# Fitting a nanobody to a carbonic anhydrase 15-like protein

The site on this carbonic anhydrase 15-like protein from Tenebrionidae poses a mixed chemical problem. Hydrophobic side chains lie among glutamates, arginines and lysines on helices and neighbouring loops, so a binder must cover greasy surface without stranding a charge. All structures and binding effects here are computed, not measured at the bench.

Target: MQSPINITEELISQHFTPFYFCGYNQMYNAAITYTEHGININFLDSELPKVSGAGLCKEYVLTALNFHWDSEHLIDNQRYPLEGQLIHYAKKYENFKNALNYKDGVAIFSTFFTITENSNDAFENLIETIPVIRMKIDHPVELLQPVIPRQFLSDKIGKFYRYNGSLTTPCFDETVIWTIFSTPNHLSQSQLERLQKNWEHLNKPRTCNYRELQDDNDRRIYFSVI

Starting nanobody: QVQLVESGGGSVQAGGSLRLSCAASGVISSISAMGWFRQAPGKQREFVAAILVRQGKPYYADSVKGRFTITRDNAKNTMYLQMDSLKPEDTAVYYCNAIELVSAVGEEDYWGQGTQVTVSS

Modelled complex:
């Protein structure tokens, strides 16, 4: 039961309760790393955002934000320029490493990003640190400004796909409840190019870092209805 | 174009101090970060320290944190690395590095020629 997948028209419509996001509009200290799989941002504070509801049977704690380009998930065979993944672990399992032992241990909220003429100020904090990221290979770089997690979610959090799958990086643990928001967020071409080119410089000859599509194996894929 | 010239290298006993300098010249208004790398014989070049030029924020490799201090004199366009409590493991050629922000295309790297630091036990 691997991820990512191509989300097609074989969807099951379902009513979900609302999400209960706690702390996503607050500021958190974070560190950024370029990895062979893209951008990883780890949140450094001891008190981190939490989420429940919307079919999640546990409370989940935010731990990281990953970016992949092009997107890992597809919607009706369409790939987006960028996918942001807010990674959470179930609070019951105490930490991310322990949560990987349980089929419901991890929840990932995925947002697609499209290219627009307008820049997205949320990415400027990441872009300010690029010169040091280029120098400090393989080591986290503390961001100059705190991160607001809500800025990397879709504006329309009521419209999403839900399915069970895996991490998209080794060891591909099959512990993930995926939520894929259908309404994209945005950034400018210039912003995306700066993130990509600096990663490409460090990861030649590669130009992208998404995992290949996996079989859906006749999984139930839900689409939220009001 | 940016040109970088290192100075201040030399030999010192373990526990001693050295101060490296890196003078930047040319088209320097677009430099966004400066830093130091080092390379011992037969080893890969490794990161030592960096400073964000506009923000003044320093970053250090774990191996030198607490012993080395990076600073920049904006008026002289010169970066310094104060190296205290030197160890034989710090023996290397030290390279100055600068990152220029090139609009829309990304960042460009510039490197100095290097200065030798030798720490004897």
């Amino acid at each position: 039961m691997q991820s990512p997948i191509n989300i097609t028209e074989e969807l099951i419509s379902q009513h979900f309760t609302p999400f209960y996001f706690c702390g996503y509009n607050q500021m958190y200290n974070a560190a950024i790393t370029y990895t062979e799989h893209g951008i990883n941002i780890n949140f450094l504070d001891s008190e981190l955002p939490k989420v429940s509801g919307a079919g999640l049977c546990k409370e989940y704690v935010l731990t990281a934000l990953n970016f992949h380009w092009d997107s890992e998930h597809l919607i009706d065979n369409q790939r987006y320029p960028l996918e942001g993944q807010l990674i959470h672990y179930a609070k019951k399992y105490e930490n991310f490493k322990n949560a990987l032992n349980y089929k419901d241990g991890v929840a990932i909220f995925s947002t697609f990003f499209t290219i627009t003429e307008n820049s997205n100020d949320a990415f400027e904090n990441l872009i300010e640190t690029i010169p040091v990221i280029r120098m400090k290979i393989d080591h986290p770089v503390e961001l100059l400004q705190p991160v607001i997690p809500r800025q990397f979610l879709s504006d329309k959090i009521g419209k999403f796909y839900r399915y069970n799958g895996s991490l998209t990086t080794p060891c591909f643990d099959e512990t993930v409840i995926w939520t894929i928001f259908s309404t994209p967020n945005h950034l400018s071409q210039s912003q995306l190019e700066r993130l990509q080119k600096n990663w490409e410089h460090l990861n030649k000859p590669r130009t992208c870092n998404y995992r290949e599509l996996q079989d859906d194996n006749d999984r139930r894929i839900y689409f939220s209805v009001i | 174009q940016v040109q970088l010239v290192e100075s201040g290298g030399g030999s010192v006993q373990a526990g001693g101090s050295l101060r490296l300098s890196c003078a930047a010249s040319g088209v320097i208004s677009s430099i966004s970060a400066m830093g130091w790398f080092r390379q011992a014989p037969g080893k890969q070049r490794e990161f030592v320290a960096a400073i964000l030029v506009r923000q003044g924020k320093p970053y250090y490799a774990d191996s030198v944190k607490g012993r080395f201090t990076i600073t920049r004199d904006n008026a002289k366009n010169t970066m310094y690395l104060q190296m205290d409590s030197l160890k034989p493991e710090d023996t290397a050629v030290y390279y100055c590095n600068a990152i220029e922000l090139v609009s829309a295309v990304g960042e460009e790297d510039y490197w100095g020629q290097g200065t030798q630091v030798t720490v004897s036990s």

Numbering runs sequentially along each chain, without an antibody scheme. Every residue named from 127 upward is the target's; lower numbers are the binder's. The starting nanobody is the first working design.

## Trial 1: alanine 50 to leucine, isoleucine 99 to leucine, aspartate 109 to glutamine

Swapped into the working design, these changes severely impair predicted binding. No reliable pose emerges. In CDR3, Ile99 rests on the target's Pro131 and Met135, and Asp109 forms a salt bridge with Arg134 that neutral glutamine cannot keep. CDR2's Ala50 only grazes Met135, but leucine may crowd it.

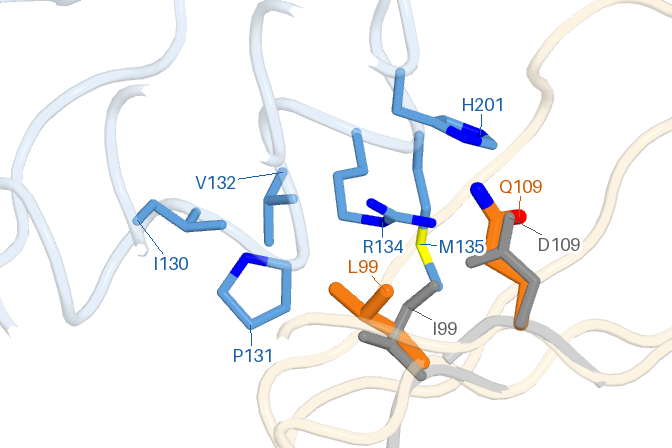
Isoleucine 99 to leucine and aspartate 109 to glutamine, overlaid on the earlier pose near Pro131, Arg134 and Met135, with old side chains gray, new ones orange and target residues blue. In every panel, a dashed line is a polar contact in that particular model; some don't hold up in repeat predictions, and the text doesn't count them.

## Trial 2: leucine 52 to tyrosine, glutamate 107 to aspartate

The modelled interaction with the target suffers badly. CDR2's Leu52 covers Pro131, Val132 and Leu144, while CDR3's Glu107 lies against Arg134, pairs with Arg194 and hydrogen-bonds to Asn198. Shorter aspartate may fall short of those partners, though the variant gives no trustworthy pose to check.

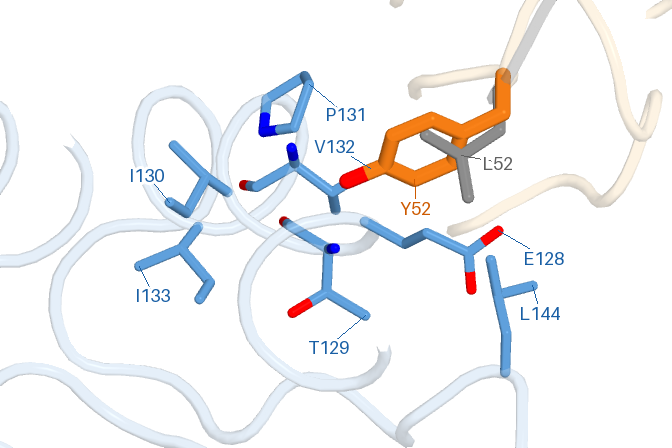
Leucine 52 to tyrosine, overlaid on the earlier pose near Pro131, Val132 and Leu144.

## Trial 3: isoleucine 99 to leucine, leucine 101 to tryptophan

Predicted binding with this pair worsens sharply. Leucine moves the branch of the side chain covering Pro131 and Met135, and tryptophan adds bulk where CDR3's Leu101 just brushes Arg194. Either could explain why the complex no longer settles.

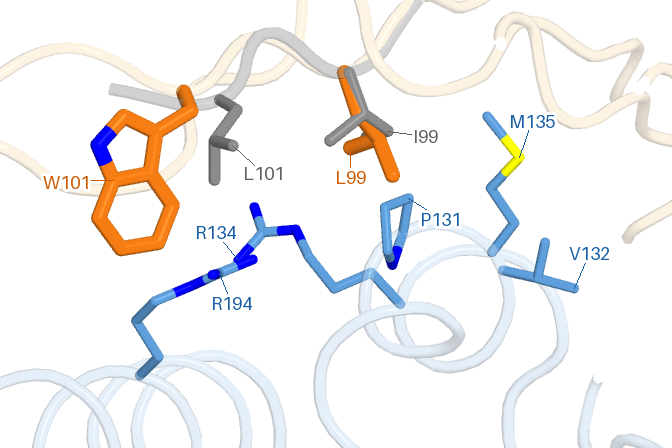
Isoleucine 99 to leucine and leucine 101 to tryptophan, overlaid on the earlier pose near Met135 and Arg194.

## Trial 4: glycine 35 to leucine, leucine 52 to asparagine, alanine 104 to leucine

Under these swaps, predicted affinity goes down steeply. The pose becomes uncertain. Asparagine brings a polar amide to Leu52's hydrophobic patch. CDR1's Gly35 and CDR3's Ala104 skim Met135 and Ser190 respectively, and may lack room for leucine.

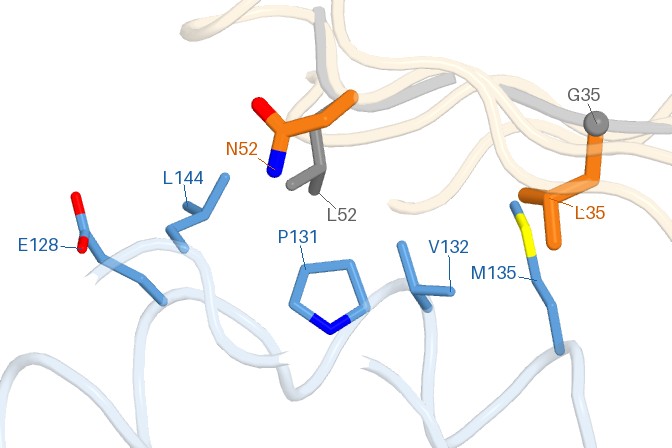
Glycine 35 to leucine and leucine 52 to asparagine, overlaid on the earlier pose near Val132 and Met135.

## Trial 5: methionine 34 to tryptophan, tyrosine 59 to phenylalanine, valine 105 to phenylalanine

For this variant, the modelled interface binds far worse. No dependable pose remains. CDR2's Tyr59 leans on Val132 and Val141 and hydrogen-bonds to the Glu142 backbone, presumably through the hydroxyl that phenylalanine lacks. The other swaps add rings at marginal contacts, Met34 by Met135 and Val105 by Lys197.

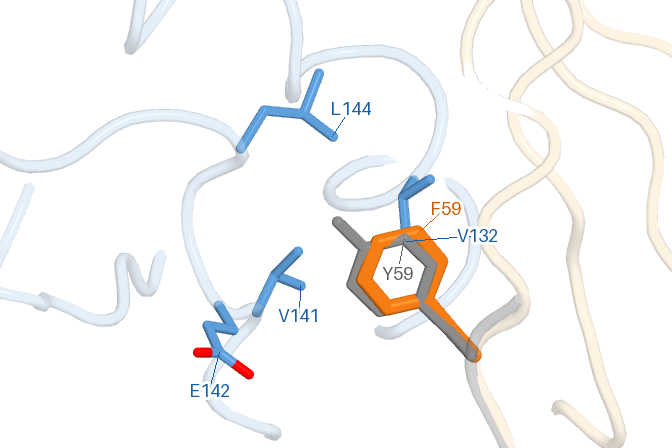
Tyrosine 59 to phenylalanine, overlaid on the earlier pose near Val132, Val141 and Glu142.

## Trial 6: glycine 106 to glutamate, glutamate 107 to tyrosine

Against the target, this form is predicted to perform better than the working design. Position 107 gives up its salt bridge and hydrogen bond, but tyrosine spreads across Ile130, Pro131, Arg134, Arg194 and Asn198. A ring can cover both hydrophobic residues and arginine stems, which plausibly repays the loss. Glu106 grazes Lys197 where glycine had no steady contact, and Val105 settles against Ser190 and Lys197. Both swaps carry forward.

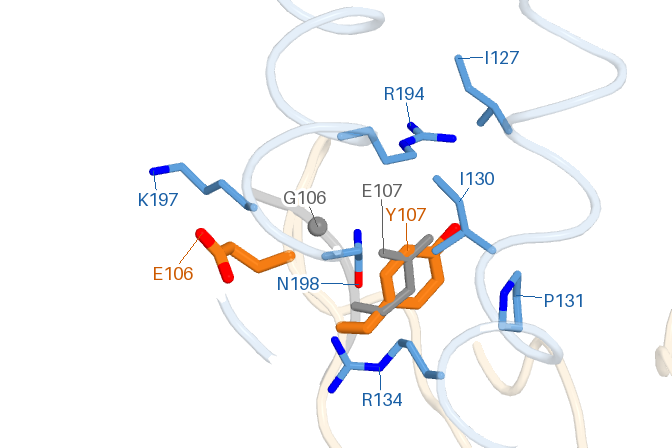
Glycine 106 to glutamate and glutamate 107 to tyrosine, near Ile130, Arg134, Arg194 and Lys197.

## Trial 7: alanine 50 to isoleucine, leucine 101 to threonine

In the new working design, these swaps greatly impair predicted binding. Ala50 lightly touches Val132 and Met135, and Leu101 scarcely reaches Arg194. Such faint contacts do little to explain the loss of a credible pose, though isoleucine may crowd position 50.

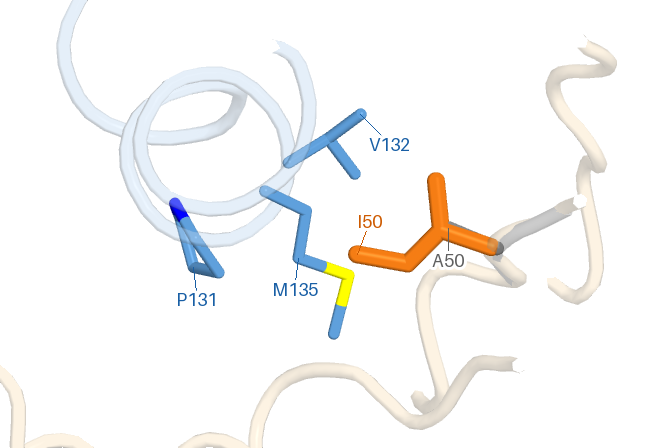
Alanine 50 to isoleucine, overlaid on the earlier pose near Val132 and Met135.

## Trial 8: leucine 52 to isoleucine, tyrosine 59 to isoleucine, aspartate 109 to glutamine

The computed interaction suffers heavily. No clear pose survives. The swaps reshape the contact with Pro131 and Val132, remove the side chain bonding to the Glu142 backbone, and neutralize Arg134's partner. Their costs cannot be separated.

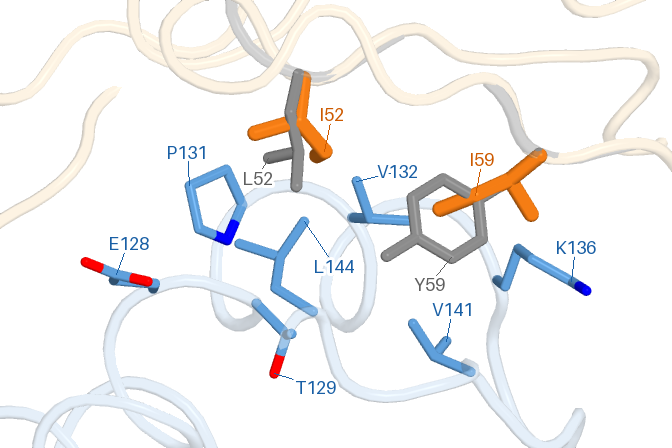
Leucine 52 and tyrosine 59 to isoleucine, overlaid on the earlier pose near Pro131, Val132 and Val141.

## Trial 9: alanine 33 to methionine, arginine 54 to lysine

Binding with this pair is predicted to worsen greatly. The placement becomes unreliable. CDR1's Ala33 already meets Pro131, so methionine may not fit. Lysine keeps the charge of CDR2's Arg54 but offers Glu128 less reach and fewer hydrogen-bond donors.

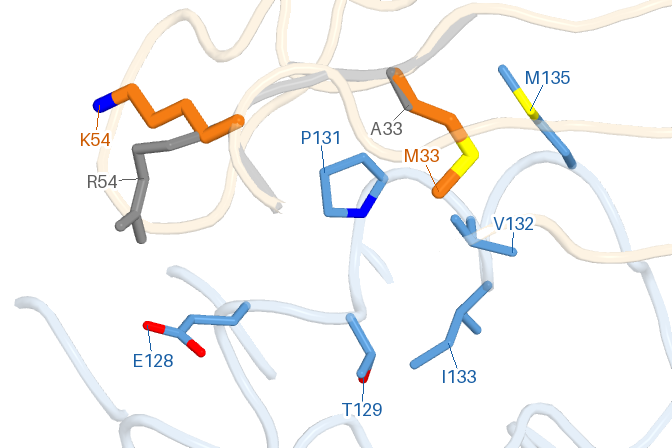
Alanine 33 to methionine and arginine 54 to lysine, overlaid on the earlier pose near Glu128 and Pro131.

## Trial 10: isoleucine 99 to phenylalanine, alanine 104 to aspartate

Under these swaps, expected affinity drops a long way. No convincing pose is found. Phenylalanine may be too large for Ile99's seat on Pro131 and Met135. Ala104 now hydrogen-bonds to Arg194 through the backbone, an arrangement aspartate could disturb despite its complementary charge.

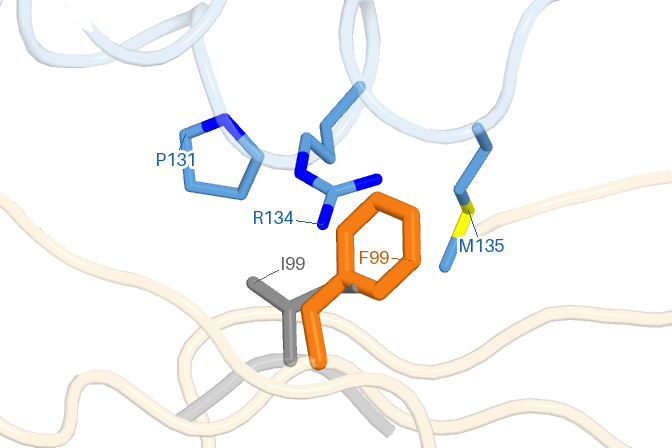
Isoleucine 99 to phenylalanine, near Pro131, Arg134 and Met135.

## Trial 11: leucine 52 to glutamine, isoleucine 99 to valine, leucine 101 to valine

For this variant, the modelled interface binds worse. It does keep a pose. Gln52 retains Val132 and Leu144 but loses Pro131, Val99 preserves isoleucine's partners, and Val101 no longer brushes Arg194. Val105 also leaves Ser190 and Tyr107 leaves Asn198, suggesting generally looser packing.

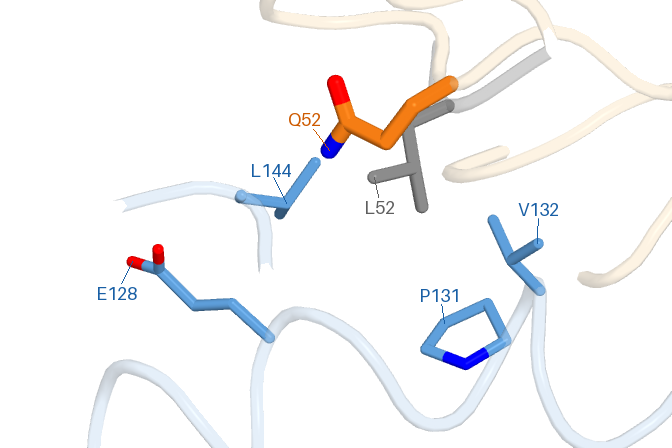
Leucine 52 to glutamine, near Pro131, Val132 and Leu144.

## Trial 12: serine 32 to phenylalanine, alanine 50 to tyrosine, valine 105 to glutamate

This form is predicted to perform far worse than the working design. Its pose is unresolved. Rings replace small residues at Ser32, against Pro131, and Ala50, beside Met135. Val105 sits on Ser190, Glu193 and Lys197, where glutamate might attract the lysine but repel Glu193.

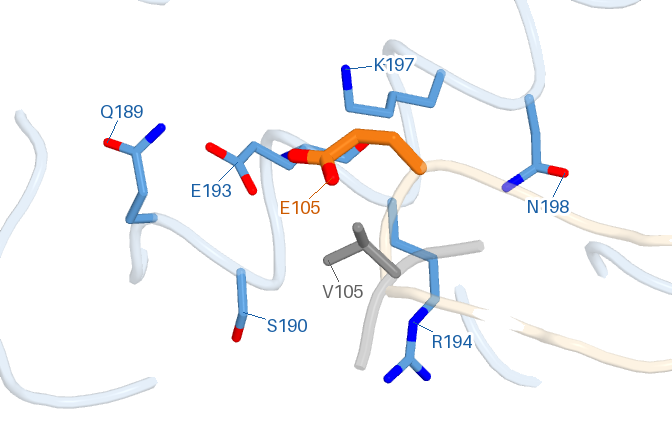
Valine 105 to glutamate, overlaid on the earlier pose near Ser190, Glu193 and Lys197.

## Trial 13: leucine 101 to asparagine, glutamate 106 to proline

Swapped into the working design, these changes sharply impair computed binding. Leu101 and Glu106 only graze Arg194 and Lys197 respectively, so contacts hardly explain the missing pose. An altered CDR3 shape is one possibility, since proline restricts the backbone.

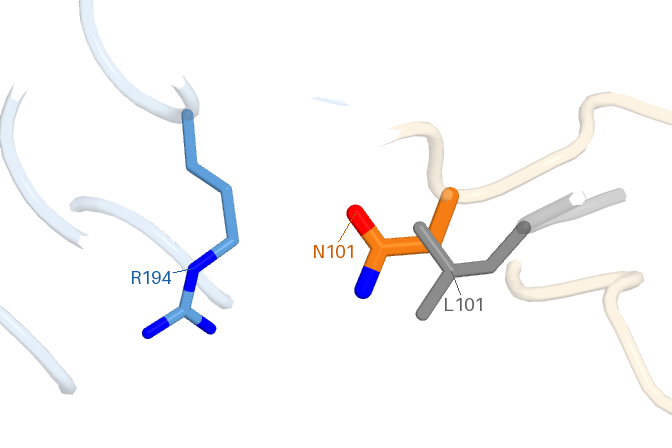
Leucine 101 to asparagine, near Arg194.

## Trial 14: serine 32 to alanine, proline 58 to threonine, alanine 104 to proline

The predicted interaction with the target benefits. The edited positions keep their contacts: Ala32 rests on Pro131, CDR2's Thr58 has no steady partner, and Pro104 retains the backbone bond to Arg194. Alanine may suit the nonpolar Pro131, and proline may steady CDR3, but neither is tested alone. All three carry forward into a working design where Glu106 forms a salt bridge with Lys197.

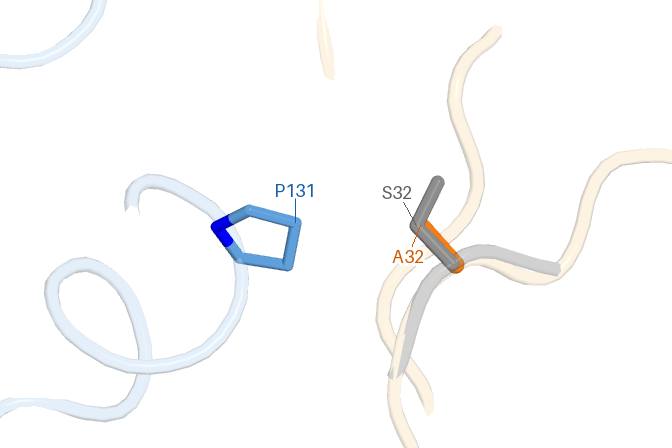
Serine 32 to alanine, near Pro131.

## Trial 15: arginine 54 to tyrosine, tyrosine 59 to glycine, proline 104 to tyrosine

Modelled binding with these swaps worsens drastically. No firm pose results. Glu128 loses its charged partner, glycine removes the ring covering Val132 and Val141, and a bulky residue replaces proline at the backbone bond to Arg194.

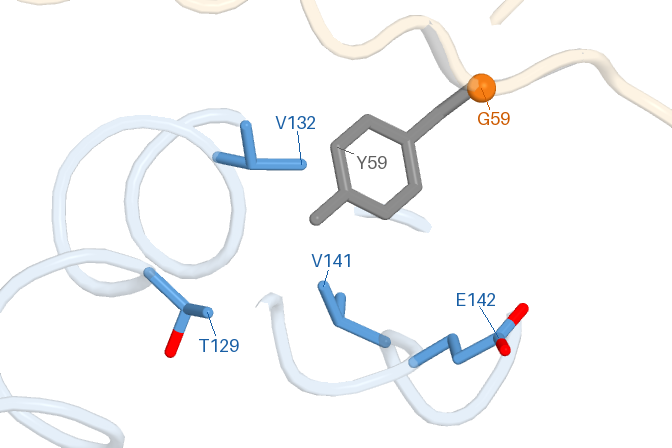
Tyrosine 59 to glycine, overlaid on the earlier pose near Val132, Val141 and Glu142.

## Trial 16: valine 105 to threonine, glutamate 108 to tyrosine

Under this pair, predicted affinity goes down. Thr105 trades Ser190 for Arg194, and Tyr108 loses glutamate's light touch on Arg134. Pro104 now merely rests on Arg194 without its hydrogen bond, the Glu106 bridge to Lys197 breaks, and Tyr107 leaves Arg194. CDR3 appears to shift as a whole.

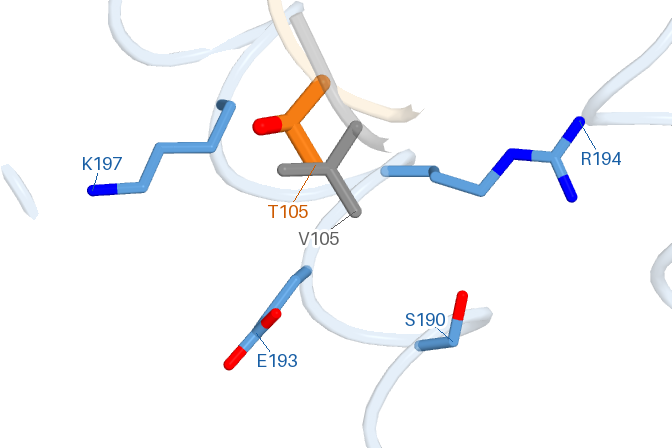
Valine 105 to threonine, near Ser190, Glu193, Arg194 and Lys197.

## Trial 17: leucine 52 to tyrosine, isoleucine 99 to valine, proline 104 to alanine

For this variant, the computed interface binds worse. Tyr52 does fit, keeping Pro131 and Val132, reaching Leu144 and hydrogen-bonding to the Thr129 backbone. However, Val99 loses Arg134 and Met135, and Ala104 loses the bond to Arg194. These CDR3 losses seem to outweigh the added contacts.

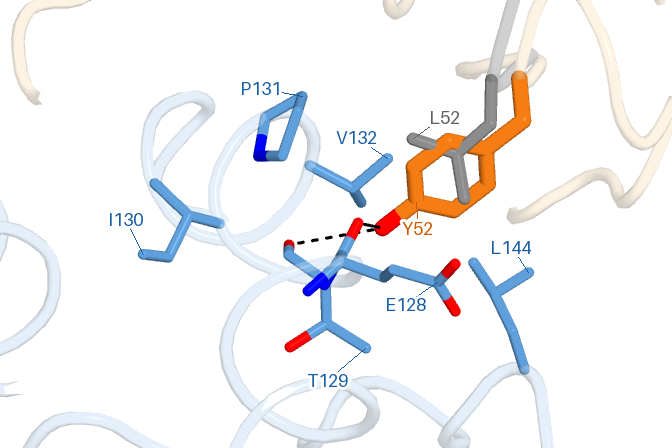
Leucine 52 to tyrosine, near Thr129, Pro131, Val132 and Leu144.

## The final design

The best design comes from trial 14 and carries Ala32, Thr58, Pro104, Glu106 and Tyr107. It is predicted to bind far better than the start, with moderate confidence in the interface.

Final nanobody: QVQLVESGGGSVQAGGSLRLSCAASGVISSIAAMGWFRQAPGKQREFVAAILVRQGKTYYADSVKGRFTITRDNAKNTMYLQMDSLKPEDTAVYYCNAIELVSPVEYEDYWGQGTQVTVSS

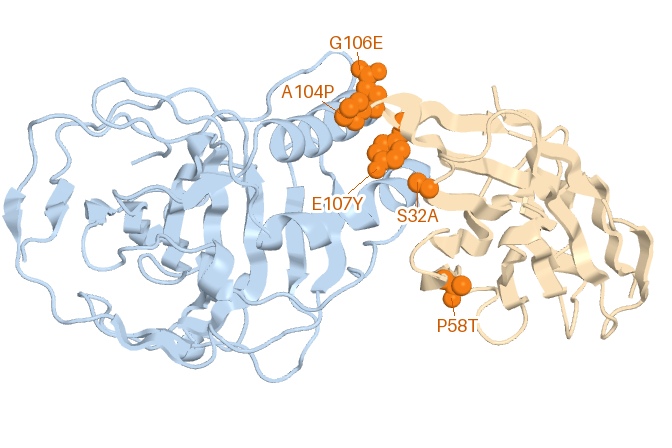
The final complex, with the target pale blue, the binder pale orange and changed side chains as orange spheres.

## What this target wants

The predictions favor close hydrophobic packing around the target's Pro131, Val132 and Met135. The binder supplies it with small residues at 32, 33 and 50, leucine at 52, isoleucine at 99 and the framework's Phe37. Tyr59 adds a ring and a hydrogen bond to the target's loop, while Tyr107 spans the helices, with Pro104 and Val105 holding CDR3 alongside. Around this core, Arg54, Glu106 and Asp109 pair with the target's Glu128, Lys197 and Arg134.

The predictions disfavor enlarging the small core residues, removing Tyr59 or the charges at 54 and 109, and replacing Ile99 or Leu101, even conservatively. Because swaps always come in groups, these cautions describe patterns rather than isolated effects.